Interviewer: What part of the target does this binder cover? The target is a 3'-5' exonuclease from Campylobacter, possibly one domain of it, and the binder is a 69-residue minibinder.
Target sequence: MIKIILDTETNGLFDCSVLSFSALILDDLNNVVDVIDRYYYRDENEEENEQALSINGLYDDVIKQKRINAKYPKHFKDDLEILELVKSADLIICHNVAFDVKHLEKAFNVDLSNIDKYCTMRKTQYLYNATIFKNGEPKFPKLSESLEYCGVNANDIKNKLGLDFHNSLFDVYCTLEIYKYLQK
Starting binder sequence: MPKRGDRPFTEEEKEEIIEIYFKDLQAEVAKTIREYEESGGEITLEQLKQEIRDAVDIFIGFVHKIEER

A model of the two together, with the target as the first chain:
Amino acid sequence: MIKIILDTETNGLFDCSVLSFSALILDDLNNVVDVIDRYYYRDENEEENEQALSINGLYDDVIKQKRINAKYPKHFKDDLEILELVKSADLIICHNVAFDVKHLEKAFNVDLSNIDKYCTMRKTQYLYNATIFKNGEPKFPKLSESLEYCGVNANDIKNKLGLDFHNSLFDVYCTLEIYKYLQK
Amino acid sequence: MPKRGDRPFTEEEKEEIIEIYFKDLQAEVAKTIREYEESGGEITLEQLKQEIRDAVDIFIGFVHKIEER
């Protein structure tokens, strides 16, 4: 059984390029057997989404630095190794599955509906009740709130990786800790 | 070394960005509904509802990213 924890950063909400892709590949015992951390330029003639870039910091000069030793395509849609990896998964794990899967499907023009998904946001919604919507439903927990419920200090992850939230590699390691907690 | 966008957002900055993204969500939902209406029955009501749920989840994902910033 191949499980993939993944996270994307994008040039907006809808109909936009993926600018980074990070993944942890897990075996049946939830050991990390591979780590992927790739950066891409937005598609030709696509305008910068200033709001998205102000959040993720993935301006062209930053992407260029991150790609100094890259041996993979410049644009996410052309990185067919990632497409084949995602299609090989028995389970896709994300903190917000709809976000990442929709961007993958759009980028590669594929349907991933037949692959099983695990959404840590949805799985922790009723466990972390810090805020309730007016209709009585708990709010959707952000990554840091779900991590806090699991008793994991985000600073420990930050210090080990030298990274922070809004970095897709950091985010997949946070999602891993939430997933592992939920499997106990 | 600090990079562009590495400081915390002020609450005012968060509100401004969320408002822009909410307008993007409204446009996406309007587009989704129009596609359903123009489909001649090819798009089912359940598919429409799922597309709208996905769009809302995508918006929530960005709100969470803003709140972590």

Designer: It covers a greasy groove with a charged rim. On the target, Leu13, Phe14, Ile55 and Phe99 form the oily part, helped by Gly12, Ala52 and Ala98. Around them sit acidic Asp7, Glu9, Asp15 and Asp61, and basic Lys102, Arg122 and Lys142. The binder lays two helices here. Its Tyr21, Ile58 and Phe62 face the oily part, while Lys31, Glu51, Asp54, Asp57 and Lys65 pair with opposite charges. Everything we discuss, structures and outcomes alike, is what a structure prediction model expects, not a measurement, and real binding may differ.

Interviewer: Trial 1 is E42K/I58F. Is this variant predicted to be an improvement on the template, the best design so far?

Designer: No, a step backward, by prediction. In the template, Ile58 on the second helix packs against target Leu13, Phe14, Phe99 and Lys102, while Glu42, in a loop, has no steady contact. The model doesn't settle on a reliable placement for the variant, so there are no new contacts to read and the cause stays open. The template is unchanged.

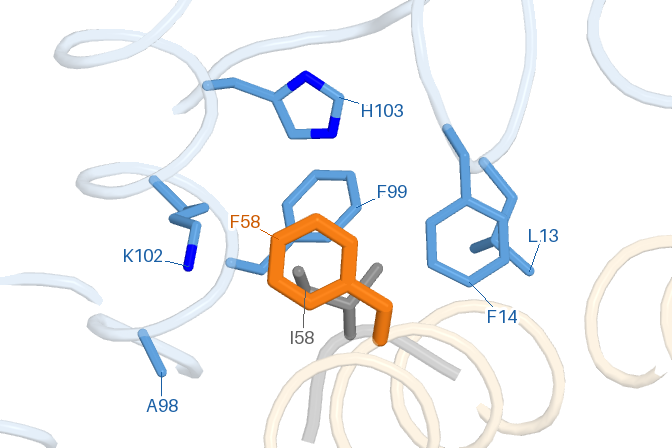
Close-up of I58F, with the old side chain gray, the new one orange and target residues Leu13, Phe14, Ala98, Phe99, Lys102 and His103 blue. Only one of the repeated predictions is pictured each time, with dashes for its possible hydrogen bonds; some don't hold up in repeat predictions, and the text doesn't count them.

Interviewer: Trial 2 is D57Q, also on the second helix. How does it fare against the target compared with the template?

Designer: It is predicted to fare about equally. Asp57 packs on target Ala98, forms a salt bridge with Arg122 and makes a backbone hydrogen bond to Asn96. Gln57 gives up the charge but hydrogen-bonds to both Asn96 and Arg122, and also packs on Met121. Those polar contacts probably make up for the lost salt bridge. The template stays as it was.

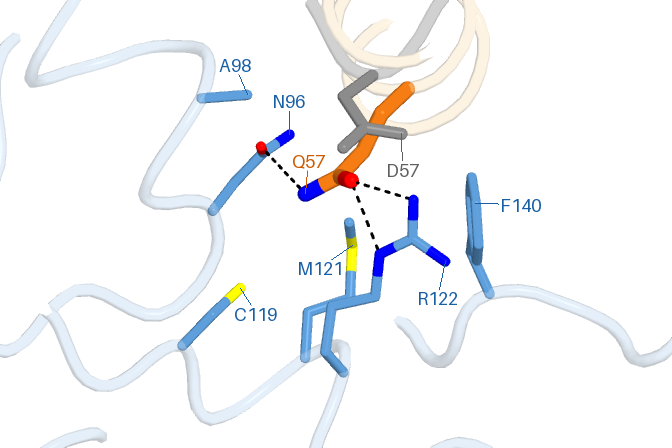
Close-up of D57Q beside target residues Asn96, Ala98, Cys119, Met121, Arg122 and Phe140.

Interviewer: Trial 3 moves to the N-terminal loop with R4Y/G5Y. What change in predicted affinity results?

Designer: Predicted affinity holds steady. Arg4 packs on target Tyr59 and pairs with Asp61. Tyr4 loses that charge pairing but spreads over Ile55, Asn56, Gly57 and Tyr59, with a backbone hydrogen bond to Tyr59. Tyr5 finds no steady partner, much like Gly5 before it. The broader packing by Tyr4 may offset the lost salt bridge. Neither substitution is kept.

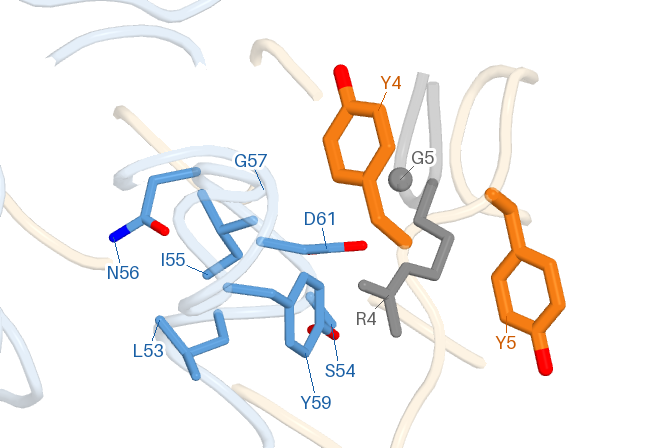
Close-up of R4Y/G5Y beside target residues Leu53, Ser54, Ile55, Asn56, Gly57, Tyr59 and Asp61.

Interviewer: Trial 4 is I17L/F62M, one substitution on each helix. Which is predicted to bind the target more tightly, this variant or the template?

Designer: The I17L/F62M variant, by a large predicted margin. Leu17 keeps Ile17's packing on target Gln51 and adds Ile55. Met62 still packs on Leu13 and Phe99 but drops Phe62's contacts with Gly12 and Ala52. That is a mixed change in contacts, too modest to explain so large a gain, and the trial can't say which substitution earns it. Both are carried forward in the new template.

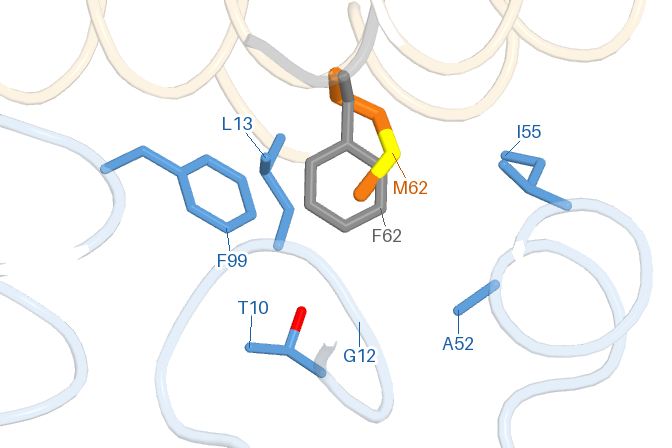
Close-up of F62M beside target residues Thr10, Gly12, Leu13, Ala52, Ile55 and Phe99.

Interviewer: Trial 5 is R4S/E68M, at the two ends of the chain. Is binding impaired?

Designer: No, the prediction has it preserved, about level with the template. Ser4 loses Arg4's contacts with target Tyr59 and Asp61, but packs on Ser54 and hydrogen-bonds to its backbone. Glu68 uses its side chain to hydrogen-bond to Ser144, both backbone and side chain. Met68 can't do that, and packs on Lys142, Leu143 and Phe165 instead. New packing plausibly balances lost polar contacts. The template keeps Arg4 and Glu68.

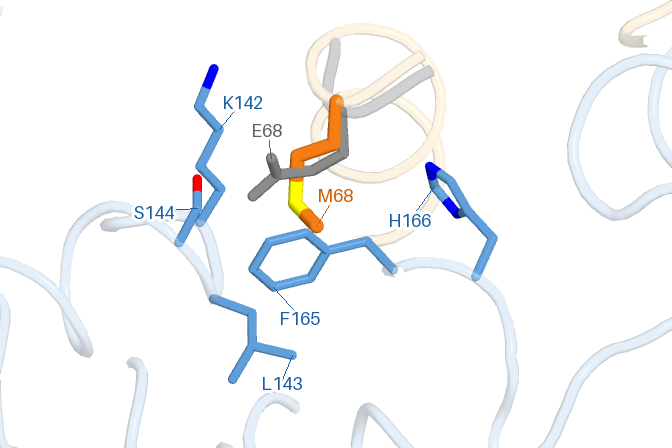
Close-up of E68M beside target residues Lys142, Leu143, Ser144, Phe165 and His166.

Interviewer: Trial 6 is Y21F/A55E. Should this variant be expected to bind the target worse than the template?

Designer: No, it is predicted to bind better, a plain gain. Tyr21 sits on the first helix, packing on target Leu13 and Gln51 and hydrogen-bonding to Asn49 and the backbone of Ala52. Phe21 gives up both hydrogen bonds and packs on Leu13, Gln51, Ala52 and Ile55. Without the polar hydroxyl, the ring probably suits this oily spot better. Glu55 packs on Phe14 just as Ala55 did, though its share of the gain can't be separated. Both substitutions join the template.

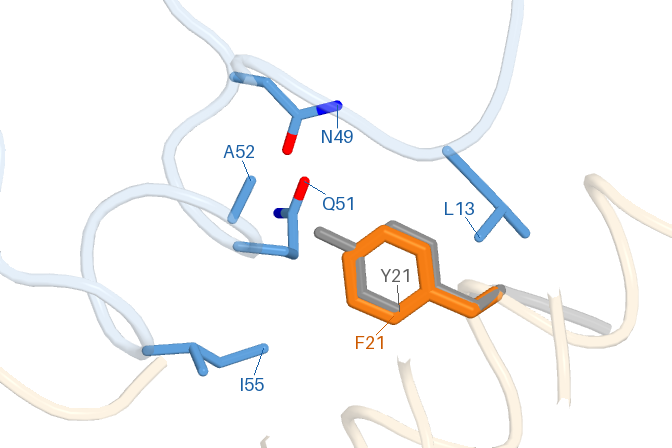
Close-up of Y21F beside target residues Leu13, Asn49, Gln51, Ala52 and Ile55.

Interviewer: Trial 7 is F21G/E68D. Is it predicted to improve on the template?

Designer: No, a step backward in the prediction. Gly21 has no side chain, and only grazes target Leu13 and Gln51. Leu17 also loses Ile55, and Lys65 loses its packing on Phe99. Asp68 trades Glu68's hydrogen bonds to Ser144 for a salt bridge with Lys142 and packing on His166. The missing ring at position 21 is the likelier culprit, but the two changes came together. The template stands.

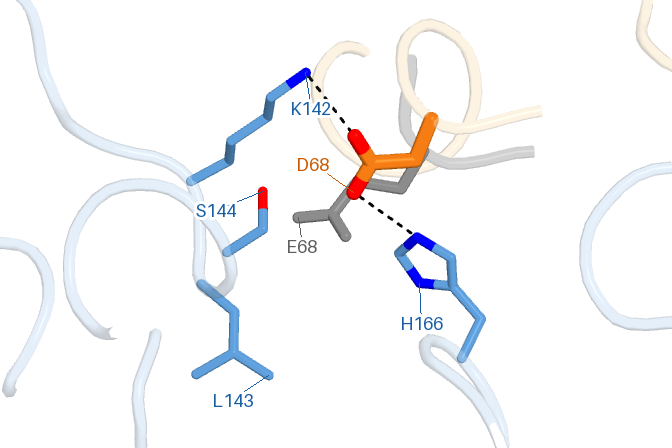
Close-up of E68D beside target residues Lys142, Leu143, Ser144 and His166.

Interviewer: Trial 8 puts two tryptophans on the second helix, H64W/E67W. How does the variant fare compared with the template?

Designer: It is predicted to fare worse. His64 packs on target Phe140 and Lys142, and its side chain hydrogen-bonds to the backbone of Phe140. Trp64 keeps the packing but loses the hydrogen bond, which may be part of the cost. Trp67 only brushes Lys142, as Glu67 did, so its bulk brings no visible new contact. Neither tryptophan is kept.

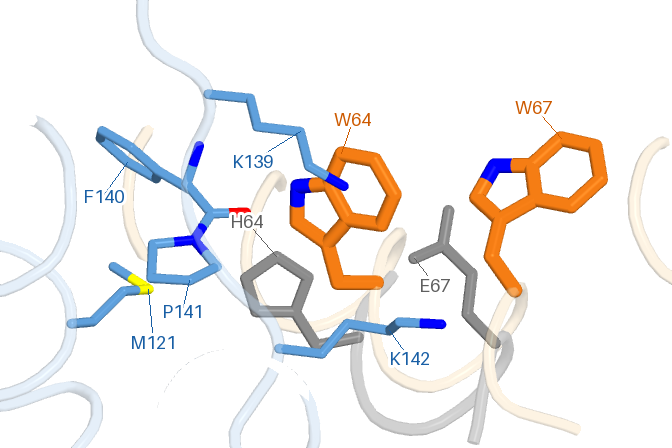
Close-up of H64W/E67W beside target residues Met121, Lys139, Phe140, Pro141 and Lys142.

Interviewer: Trial 9 is F21R/E68I. What happens to predicted affinity?

Designer: Predicted affinity falls sharply. Arg21 still packs on target Leu13 and hydrogen-bonds to Asn49, but Phe21's packing on Gln51, Ala52 and Ile55 is gone. Ile68 packs on Lys142, Phe165 and His166, without Glu68's hydrogen bonds to Ser144. A charged side chain in an oily spot is a likely reason, although Ile68 may contribute. The template is unchanged.

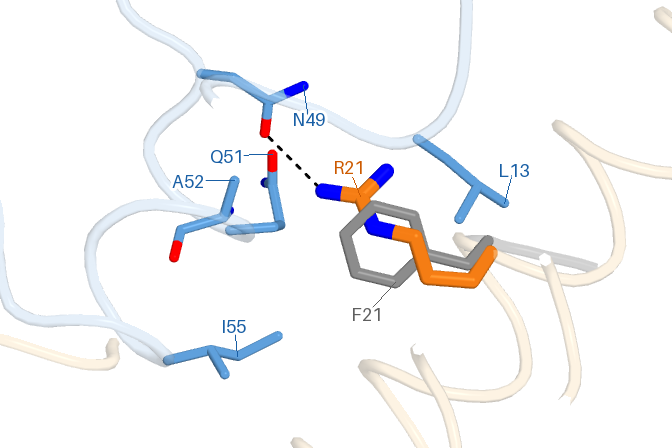
Close-up of F21R beside target residues Leu13, Asn49, Gln51, Ala52 and Ile55.

Interviewer: Trial 10 is F21K/E28R, both on the first helix. Which is predicted to bind more tightly, the variant or the template?

Designer: The template, by a wide predicted margin. Lys21 makes only glancing contact with target Leu13, Asn49, Gln51 and Ala52. Arg28, meanwhile, looks good on paper: Glu28 sits near the like-charged Asp15, whereas Arg28 forms a salt bridge with it and still packs on Phe14. That apparent repair doesn't rescue the pair, probably because Lys21 puts a charge where the target offers oily packing. Phe21 and Glu28 stay.

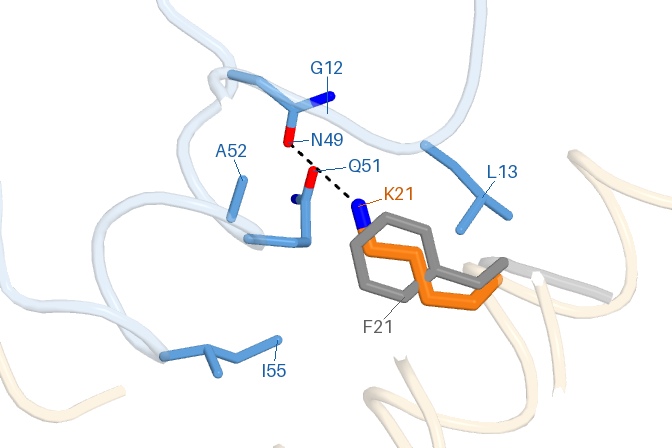
Close-up of F21K beside target residues Gly12, Leu13, Asn49, Gln51, Ala52 and Ile55.

Interviewer: Trial 11 keeps an aromatic ring at that position: F21W/I66V. Is binding impaired?

Designer: Yes, severely, according to the prediction. Trp21 packs on target Gly12, Leu13, Gln51 and Ala52 but loses Ile55, and Leu17 loses Ile55 too. Val66, on the second helix, still packs on Ile55, as Ile66 did. Trp21 may simply be too large for this spot, though the smaller Val66 could also matter. The template remains in place.

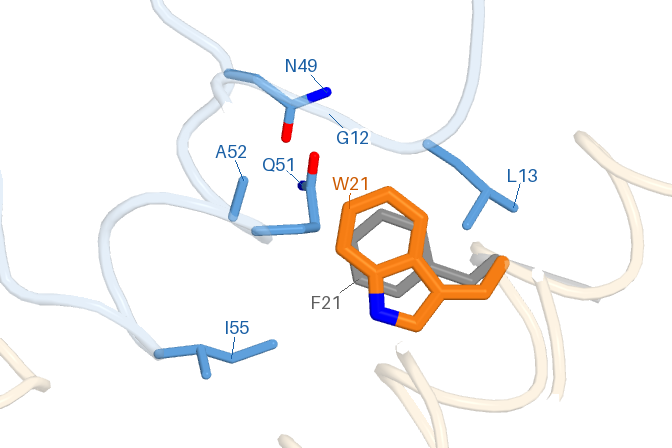
Close-up of F21W beside target residues Gly12, Leu13, Asn49, Gln51, Ala52 and Ile55.

Interviewer: Trial 12 is R53Q/I58Y. Should we expect it to bind the target worse than the template?

Designer: Yes, far worse, by prediction. The contacts don't show why. Tyr58 keeps all of Ile58's packing, on target Leu13, Phe14, Ala98, Phe99 and Lys102, then adds His103, including a side-chain hydrogen bond to its backbone. Gln53 lightly touches Arg122, just as Arg53 did. More contacts on a list needn't mean a better fit. Ile58 and Arg53 stay.

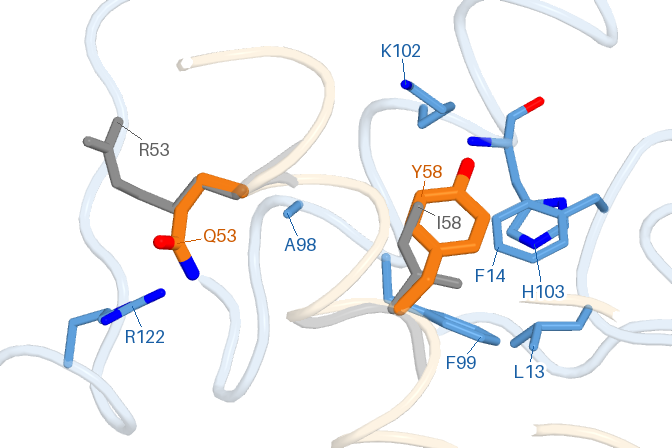
Close-up of R53Q/I58Y beside target residues Leu13, Phe14, Ala98, Phe99, Lys102, His103 and Arg122.

Interviewer: Trial 13 is a single substitution on the first helix, D24W. Is it predicted to improve on the template?

Designer: No, a large step backward in the prediction. Asp24 only grazes target Leu13 and Phe14. Trp24 packs firmly on Phe14, but the whole binder shifts in its predicted placement. Phe9 then moves its packing from Ile55 to Gln51, and Leu17 loses both of those residues. The bulk of Trp24 probably forces the shift. Asp24 is retained.

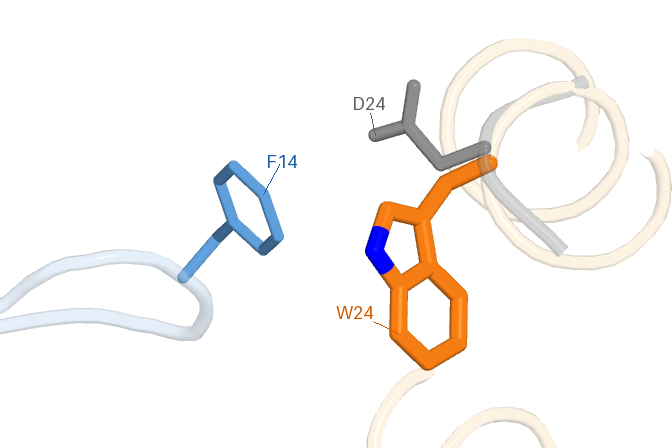
Close-up of D24W beside target residue Phe14, with the old binder laid onto the new pose.

Interviewer: Trial 14 returns to position 58 with I58F/E67R. How does it fare compared with the template?

Designer: Far worse, by prediction. Phe58 keeps target Leu13, Phe14 and Lys102, and reaches His103 and Lys106, but loses Ala98 and Phe99. Nearby, Glu51 swaps its salt bridge from Lys102 to Lys106, and Asp57 loses its backbone hydrogen bond to Asn96. Arg67 lies close to Lys139, another positive charge, which may add to the penalty. The two effects can't be separated, and the template stands.

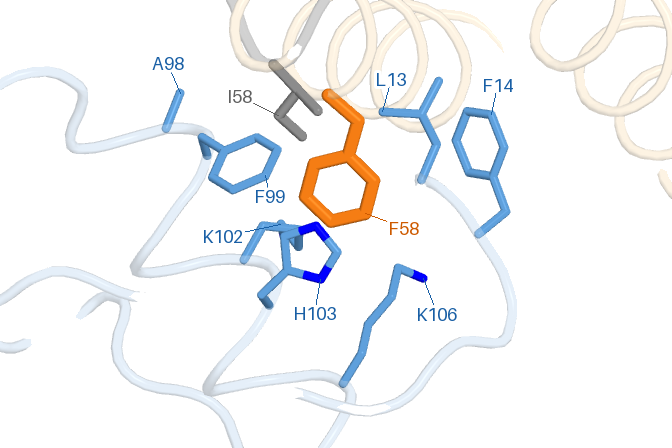
Close-up of I58F beside target residues Leu13, Phe14, Ala98, Phe99, Lys102, His103 and Lys106.

Interviewer: Trial 15 is D24W/E68Q. What change in predicted affinity results?

Designer: Predicted affinity drops steeply. Trp24 again packs on target Phe14 and the placement shifts again, with Phe9 and Leu17 both losing Ile55. Gln68 contacts His166 in place of Lys142 and Ser144. Since D24W alone already brings a large predicted loss, Trp24 probably accounts for much of this one; what Gln68 adds is unclear. Neither is kept.

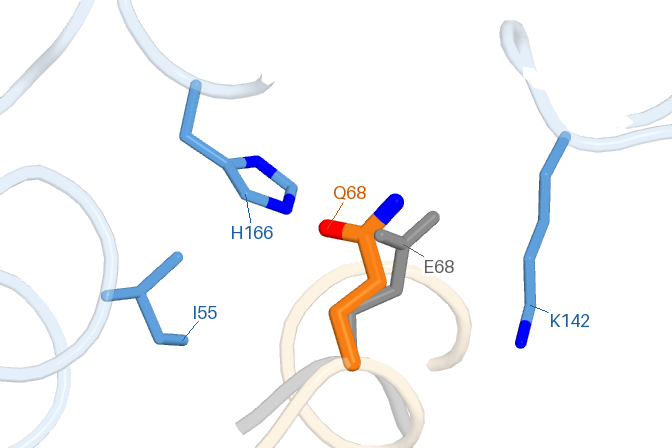
Close-up of E68Q beside target residues Ile55, Lys142 and His166, with the old binder laid onto the new pose.

Interviewer: Trial 16 is I66L, near the end of the second helix. Which is predicted to bind more tightly, the variant or the template?

Designer: The I66L variant, a plain predicted gain. Leu66 packs on target Ile55, just as Ile66 did. The visible differences lie elsewhere: Met1 now packs on Glu50, and Lys3 packs on Tyr59 and pairs with Asp61, while Leu17 loses Ile55. The added contacts from the N-terminal loop may help, but how Leu66 brings them about isn't evident. I66L is carried forward.

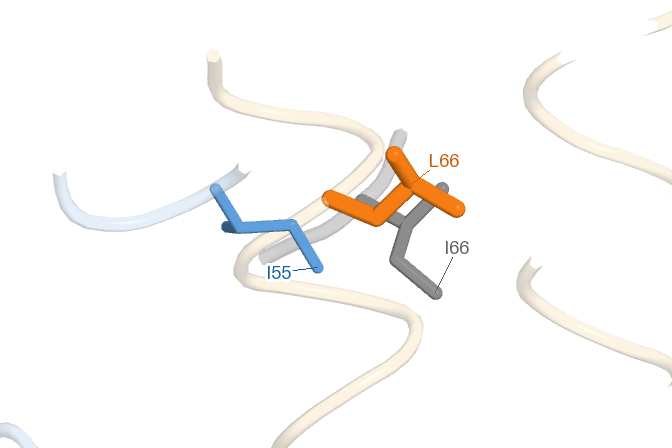
Close-up of I66L beside target residue Ile55.

Interviewer: Trial 17 is D54F/M62L. Is binding impaired?

Designer: Yes, badly, in the prediction. Asp54 packs on target Ala98 and Lys102 and forms a salt bridge with Lys102. Phe54 barely reaches Ala98, and it has no charge to offer the lysine, a likely part of the loss. Leu62 keeps Leu13 and Ile55 but misses Gly12 and Phe99, which Met62 covers. The blame can't be divided between them. Asp54 and Met62 stay.

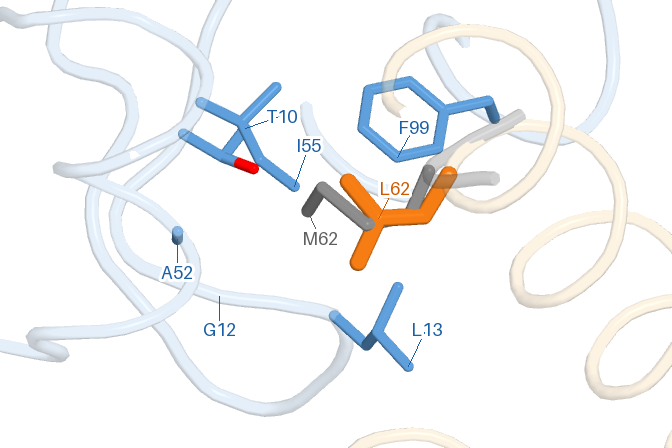
Close-up of M62L beside target residues Thr10, Gly12, Leu13, Ala52, Ile55 and Phe99.

Interviewer: Trial 18 is K3L. Should it be expected to bind the target worse than the template?

Designer: No, about the same, by prediction. Leu3 has no steady contact, so Lys3's packing on target Tyr59 and salt bridge with Asp61 disappear. Arg4 takes over both, giving up its packing on Ser54. One positive charge probably stands in for the other. The template keeps Lys3.

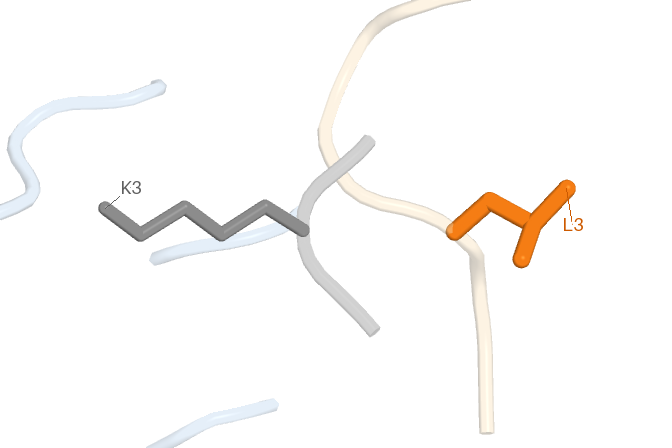
Close-up of K3L with the old binder laid onto the new pose, where no target residue is close enough to be drawn.

Interviewer: Which design is the overall best, then?

Designer: The template from I66L, which carries I17L, Y21F, A55E, F62M and I66L together. It is predicted to bind far better than the starting design.
Final binder sequence: MPKRGDRPFTEEEKEELIEIFFKDLQAEVAKTIREYEESGGEITLEQLKQEIRDEVDIFIGMVHKLEER

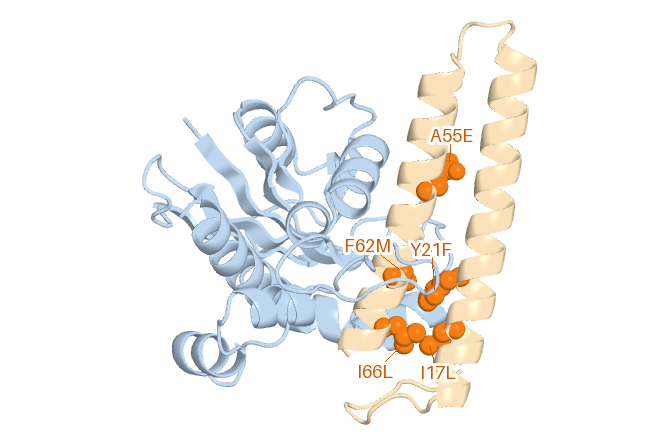
The whole final complex, with the target pale blue, the binder pale orange and the side chains that differ from the start shown as orange spheres.

Interviewer: What does this target want from a binder?

Designer: The predictions favor a well-fitted oily core framed by matching charges. Position 21 is the clearest case: phenylalanine is favored over tyrosine, and glycine, arginine, lysine and tryptophan all appear in losing variants, though always with a partner substitution. It seems to want a ring that is neither polar nor too large. At position 58, keep isoleucine, since phenylalanine and tyrosine lose in every combination tried. Leucine is favored at 66. Leucine at 17 and methionine at 62 arrive together in a large gain, so their separate merits are unknown.

Around that core, acidic Asp54 and Glu51 suit target Lys102, Lys31 suits Asp15, and Lys65 suits Asp7 and Glu9. Of these, only Asp54 is tested, and only alongside M62L. Position 57 is more forgiving, accepting aspartate or glutamine opposite Arg122. The N-terminal loop also tolerates change, with Lys3 and Arg4 able to cover for each other at Asp61. His64 and Glu68 offer useful polar contacts near Phe140 and Ser144, though methionine at 68 holds level when paired with R4S.

What to avoid is bulk at position 24, where tryptophan alone shifts the binder and costs a great deal, and charge at position 21. A longer list of contacts is no guarantee either: Tyr58 gains contacts and its variant still falls far behind.